# Mutations in a minibinder against a bacterial PIN domain-containing protein

The target was a PIN domain-containing protein from bacteria.

Target sequence: MSRYLLGPRCLLWMANQEPATLEWFSTIRPLDCIVSDLSMAIAKAAVAEAFHDLRDRNEWFSLLDALYANLRAEGASMLTSVDNKVLERFIEWRNFAPLDSQGPRGTAPLAQDLRLLIATADLLKVCYTEPANLYLTQAAARGVAVHAL

Starting binder sequence: SASEELFKQLALLQKYSGKDSKKAEEAYNKMLKIVESGKLTEKDARELSKRFQAFFEKHENDEGFEAVLKEAFVVRKAYENLKKMKERGEIS

Backbone model:
Amino acid sequence: MSRYLLGPRCLLWMANQEPATLEWFSTIRPLDCIVSDLSMAIAKAAVAEAFHDLRDRNEWFSLLDALYANLRAEGASMLTSVDNKVLERFIEWRNFAPLDSQGPRGTAPLAQDLRLLIATADLLKVCYTEPANLYLTQAAARGVAVHAL
Amino acid sequence: SASEELFKQLALLQKYSGKDSKKAEEAYNKMLKIVESGKLTEKDARELSKRFQAFFEKHENDEGFEAVLKEAFVVRKAYENLKKMKERGEIS
């Protein structure tokens, strides 16, 4: 039985009704989803950085809030905190070879908040679910269950 | 045409994202105005979505993500506008 920790870009694409992401979501039960408040915060931060117009920004926030409420109503597990064991796992990940993100300007070290999400998925033994990226391949090579969108 | 101007502004958004925030924002706002004008066809929206997906596949990190989010938003607005036009009987 697979459980899925929804990454921040997965949440953005679900909220924006991106077809490929919705097609994948139709194949699983909401009961098997885990929604971290950290993923929501990262998604909202990305929106706030991208959109200066408050109407556009607030429309995205409303989509994300509606998604959160719908997933909770459908029985998804909500993680409202980062516990001490996740922090210990995060420190371990920093001490290994770095996770790297692939982007248009080359590779860069993965942002620390995303590393916390990977540590969470690793500790819980659930699939970290996010759009394909180099760091997901690296995490999988280290034994983290991943689902690349 | 509205179609030609839309894709010109898309290219400018992609060019200036992460490099010149003001020019990227201007291009984005012009794209939204063009979408809201009602002059775009369903074929235009499909092409916009196709170009968004190609850009998205190449720009998944934080540095390129601003443009990805803006393009995703414009694509959704384009389809919403087409849907409203169909409901009003302005297109089939």

All structures and effects on binding described here were computed, not measured in an experiment.

## Y28L

The first candidate, Y28L in the binder's second helix, came out about level with the starting design in the prediction. Tyr28 had rested against target Phe51 and hydrogen-bonded to target Asp56. Leucine kept the nonpolar contact but could not form the bond. Meanwhile, binder Glu25 gained a hydrogen bond to the backbone of target Asp53 and approached the like charge of Asp56. These changes may have roughly cancelled, and the starting design remained the current lead.

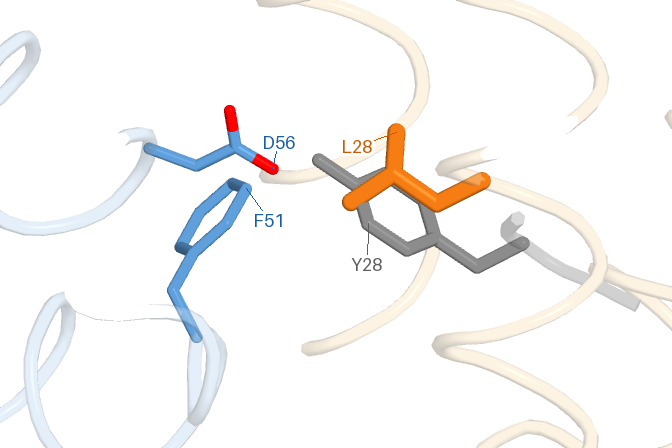
Y28L beside target Phe51 and Asp56, with the old side chain in gray, the new one in orange and target residues in blue. Here and below, any dashes link polar atoms that lie close in one sampled model; the discussion ignores those that don't recur across predictions.

## E63D and L69V

Pairing E63D, in the loop before the fourth helix, with L69V, within that helix, was predicted to weaken binding greatly. Binder Glu63 had only grazed target Arg105, whereas Leu69 had filled a hydrophobic pocket lined by target Leu12, Trp13, Ala46, Ala50, Phe51 and Trp60. The candidate could not be placed reliably on the target. A shorter, β-branched valine might fill the pocket poorly, but its effect could not be separated from that of E63D. Neither mutation was kept.

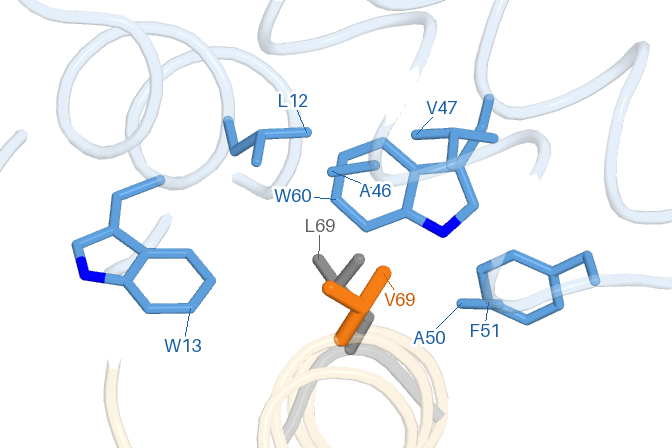
L69V among target Leu12, Trp13, Ala46, Val47, Ala50, Phe51 and Trp60.

## N61H and R76L

A candidate with N61H in the same loop and R76L in the fourth helix came out far behind in the prediction. Binder Asn61 had lain against target Gln102 and Gly103, while Arg76 had formed a hydrogen bond with target Asn16 and a salt bridge with target Glu59. Leucine can supply neither polar interaction, which offered one possible explanation. With two mutations and no trustworthy model of the complex, however, the cause stayed open, and both were dropped.

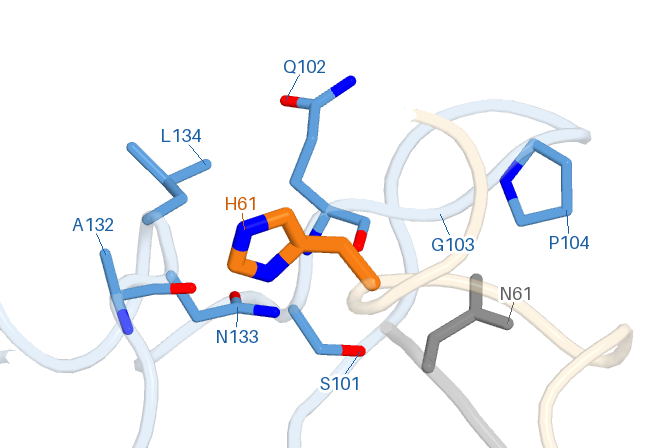
N61H, with the candidate laid onto the earlier design's pose, near target Gln102, Gly103, Ala132 and Asn133.

## E66P

E66P, near the start of the fourth helix, was predicted to strengthen binding. Glutamate and proline both sat against target Ala50, so the contacts did not explain the gain. Proline is often well tolerated in the first turn of a helix, where its restricted backbone may have helped hold the binder in a suitable shape. This candidate became the current lead.

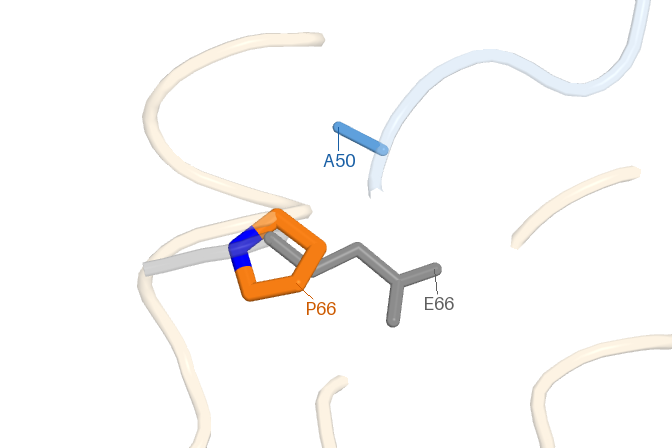
E66P next to target Ala50.

## N61W and E63Y

With the loop mutations N61W and E63Y, the design fell far behind the current lead in the prediction. Tryptophan at position 61 merely brushed the target loop around Ser101 and Gly106, much as asparagine had. In the lead, binder Glu63 had formed a salt bridge with target Arg105, but tyrosine found no stable partner. Binder Phe65 also lost contact with target Trp13. The aromatic pair apparently gave up useful interactions for little new packing, and it was discarded.

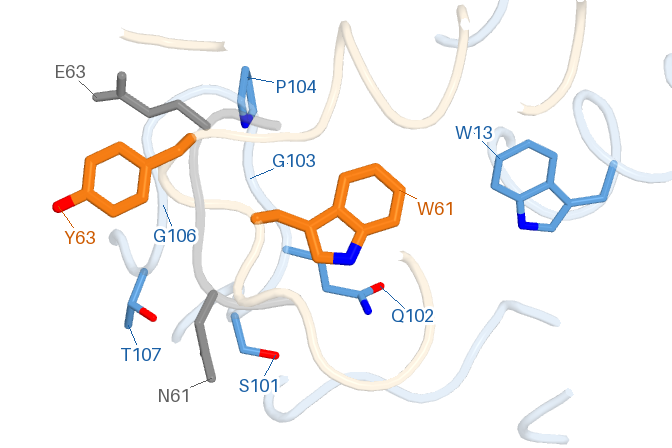
N61W and E63Y with target Trp13 and loop residues including Ser101, Gln102 and Gly106.

## E60N and G64H

The combination of E60N in the loop and G64H at the start of the fourth helix came out ahead in the prediction. Binder Glu60 had made only glancing contact with target Ser101 and Gln102. Asn60 hydrogen-bonded to the backbone of target Ala132 and, through its own backbone, to target Asn133. His64, like the glycine before it, had no lasting contact with the target. The new bonds were a plausible source of the gain, although replacing a flexible glycine could also have steadied the helix. Both mutations passed into the current lead.

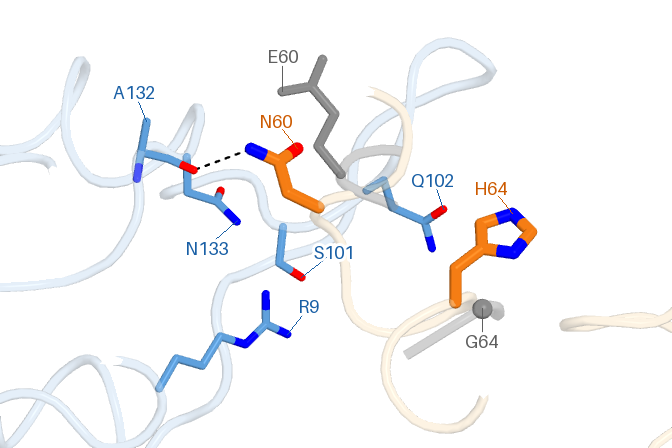
E60N and G64H near target Arg9, Ser101, Gln102, Ala132 and Asn133.

## E80R

The charge reversal E80R, in the fourth helix, was predicted to weaken binding sharply. Locally the chemistry looked favorable, since binder Glu80 had been close to the like charge of target Glu59 and arginine formed a salt bridge there. Binder Asn61 also gained a hydrogen bond to target Arg9.

However, binder Arg76 lost its hydrogen bond to target Asn16 while picking up contact with target Leu63, and binder Phe52 parted from target Glu18. Glu59 was already paired with binder Arg76 and Lys77, so another cation may have disturbed an established network. The lead retained Glu80.

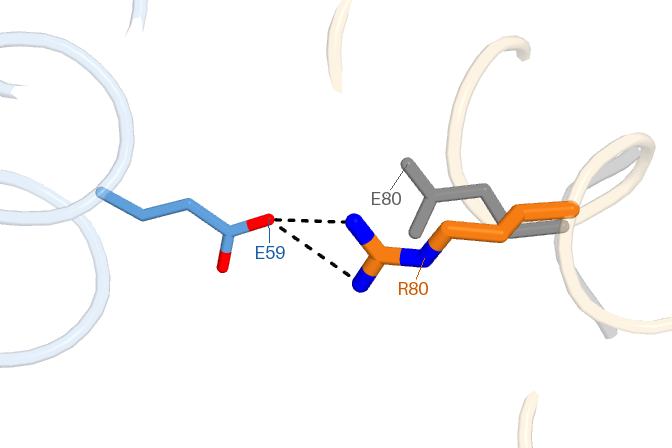
E80R beside target Glu59.

## E25D and Y79R

Together, E25D in the second helix and Y79R in the fourth were predicted to strengthen binding. Binder Glu25 had scarcely reached target Ala50 and His52, whereas the shorter aspartate hydrogen-bonded to His52. Tyr79 had lacked a steady partner, but arginine formed a salt bridge with target Glu18 and leaned on target Pro19. Each mutation gave a loosely engaged position a defined polar interaction, and this comparison could not divide the credit. The double mutant became the current lead.

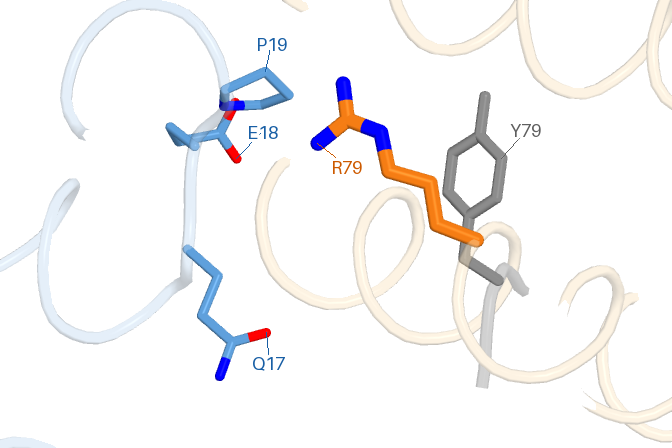
Y79R alongside target Gln17, Glu18 and Pro19.

## A72V

A72V, in the middle of the fourth helix, came out far behind in the prediction. Binder Ala72 had fitted against target Trp13, with its backbone hydrogen-bonded to target Asn16. Valine preserved these interactions and added packing against target Asn16 and Trp60, yet binder Leu69 lost contact with Trp13 and binder Phe52 with target Glu18. The extra methyl groups probably acted as a wedge where the helix lay close to the target, gaining local contacts at the expense of others. Alanine stayed.

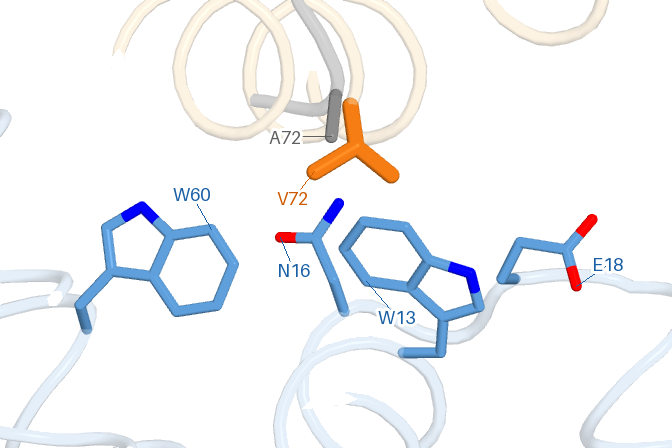
A72V among target Trp13, Asn16, Glu18 and Trp60.

## K58G and N61V

Combining K58G, at the end of the third helix, with the loop mutation N61V was predicted to weaken binding substantially. Binder Lys58 had skimmed target Gln102, and Asn61 had lightly touched a patch including target Arg9, Leu110 and Tyr135. Neither replacement kept a steady contact. The binder shifted, separating its Phe52 from target Trp13 and Glu18 and breaking the salt bridge between its Arg79 and Glu18. The original residues may have mattered mainly for the shape of the helix end and loop, and both were retained.

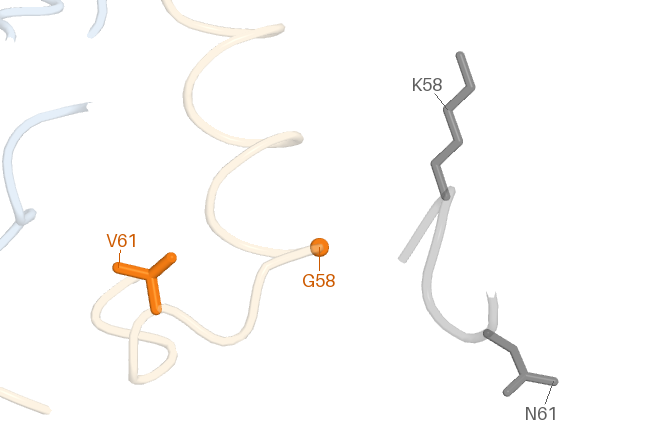
N61V and K58G, with the old binder laid onto the new pose and no target residue close enough to be drawn.

## R79Q

The candidate carrying R79Q came out behind the current lead in the prediction. Neutral, shorter glutamine maintained neither the salt bridge to target Glu18 nor the packing against target Pro19, and binder Phe52 lost touch with target Trp13. As a single mutation, it supported the inference that Arg79 contributed in its own right. Arginine was kept.

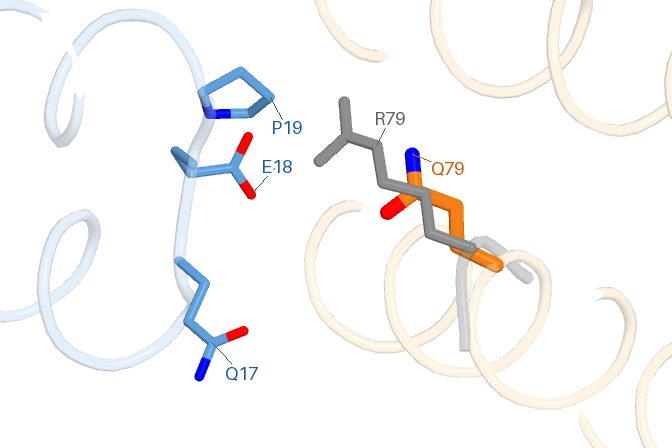
R79Q near target Gln17, Glu18 and Pro19.

## L69Y

Introducing L69Y into the fourth helix was predicted to weaken binding greatly. Tyrosine gained a hydrogen bond to target Arg9 and still touched target Leu12, Trp13 and Phe51, but it gave up leucine's contacts with target Ala46, Ala50 and Trp60. Binder Phe65 also came away from Leu12 and Trp13, and binder Arg79 lost its salt bridge to target Glu18. The rigid, polar-tipped ring seemed a poor match for the pocket, and the mutation was set aside.

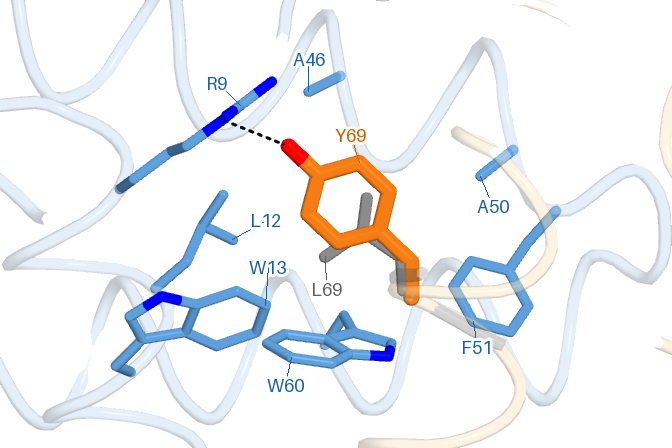
L69Y with target Arg9, Leu12, Trp13, Ala46, Ala50, Phe51 and Trp60.

## N60V and L69M

N60V and L69M together left predicted binding essentially unchanged. Binder Met69 occupied much the same pocket as leucine, adding target Val47 and losing target Trp13, consistent with a flexible nonpolar chain adapting to the site. Val60 kept a backbone hydrogen bond to target Arg9 but lost asparagine's bonds to target Ala132 and Asn133.

Binder Asn61 may have compensated through new hydrogen bonds to the backbones of target Gln102 and Ala132. Elsewhere, binder Phe52, Phe56 and Phe65 lost contact with target Trp13, Pro131 and Ala46, respectively. With no net advantage, the candidate did not replace the current lead.

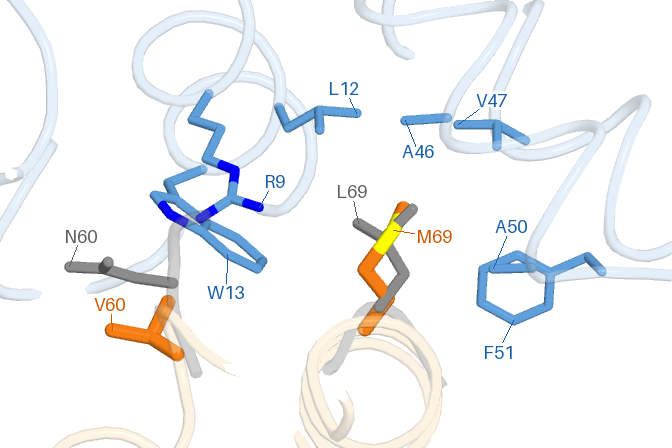
L69M and N60V with target residues including Arg9, Leu12, Trp13, Val47 and Phe51.

## H59Q and N61I

The loop pair H59Q and N61I came out far behind in the prediction. Binder His59 had only just reached target Gln102, and the contacts of Asn61 had also been faint. No dependable binding arrangement emerged for the candidate, so contacts could not explain the loss. A change in loop conformation was possible, since asparagine adopts backbone angles that most other residues disfavor. Neither mutation was carried forward.

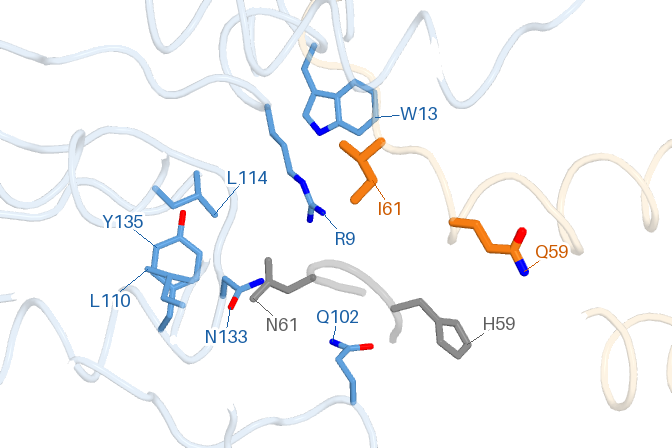
N61I and H59Q, with the candidate laid onto the earlier design's pose, near target Arg9, Gln102, Leu110, Asn133 and Tyr135.

## R79K

R79K was predicted to weaken binding severely. Lysine preserved the charge with which binder Arg79 had engaged target Glu18, but the modelled complex was too uncertain to show new contacts. Arginine's reach and its flat guanidinium group may have mattered more than charge alone, though this did not explain why lysine fared worse than glutamine. The lead kept Arg79.

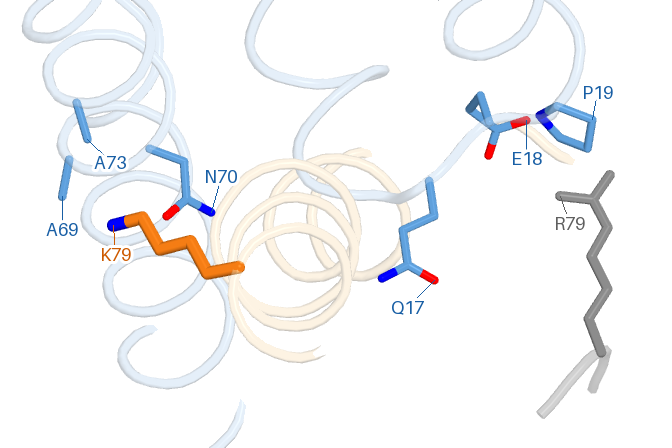
R79K, with the candidate laid onto the earlier design's pose, near target residues including Gln17, Glu18 and Pro19.

## D25P

In the second helix, D25P left the design far behind in the prediction. Proline lost aspartate's hydrogen bond to target His52 and found no stable substitute. The binder moved, and its Phe52 lost contact with target Glu18 while its Arg76 lost the hydrogen bond to target Asn16. Because earlier leads with Glu25 had also lacked the His52 bond, proline's constraint on the backbone may have added to the damage. The mutation was not adopted.

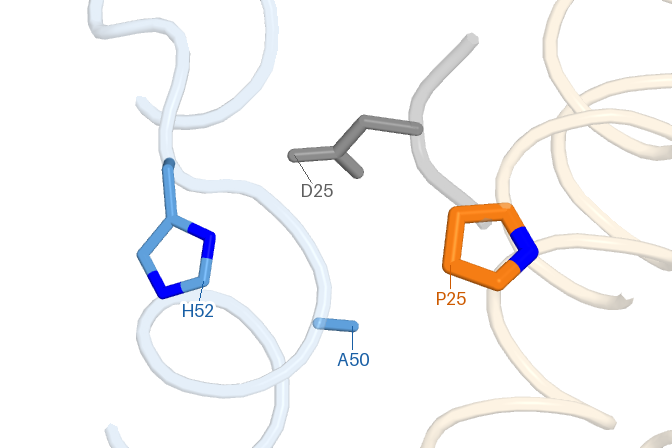
D25P beside target Ala50 and His52.

## The design with E25D, E60N, G64H, E66P and Y79R

The best design overall carried these five mutations and came out far ahead of the starting binder in the prediction, with a confidently modelled interface.

Final binder sequence: SASEELFKQLALLQKYSGKDSKKADEAYNKMLKIVESGKLTEKDARELSKRFQAFFEKHNNDEHFPAVLKEAFVVRKARENLKKMKERGEIS

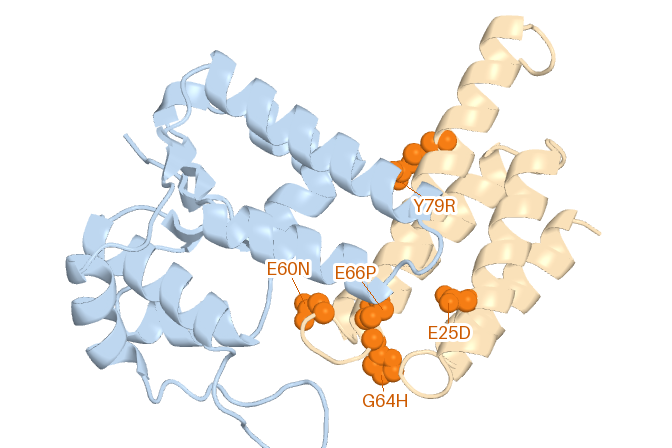
The whole final complex, with the target in pale blue, the binder in pale orange and the side chains that differ from the start as orange spheres.

## What the predictions favored

The predictions favored a nonpolar face on the binder's fourth helix. Phe65, Val68, Leu69, Ala72 and Phe73 covered the target surface around Leu12, Trp13, Phe51 and Trp60, supported by binder Tyr28, Phe52 and Phe56. Position 69 suited leucine, with methionine tolerated alongside N60V. Position 72 favored small alanine over valine, position 66 favored proline over glutamate, and position 28 accepted either tyrosine or leucine.

Around this core, the favored design placed polar groups against specific partners. Binder Arg76 and Lys77 met target Glu59, with Arg76 also bonding to target Asn16, and binder Arg79 met target Glu18. Binder Asp25 bonded to target His52, and binder Asn60 to target Ala132 and Asn133, although each had arrived with a second mutation and Asn60 was replaceable in one candidate.

The predictions argued against tyrosine at binder position 69, valine at 72, proline at 25, glutamine or lysine at 79, and arginine at 80. Valine at 69 and every replacement of Asn61 also fared poorly, though only as parts of pairs. Across these candidates, a new salt bridge or extra packing was no assurance of stronger predicted binding when established contacts with target Trp13, Asn16 or Glu18 were lost in exchange.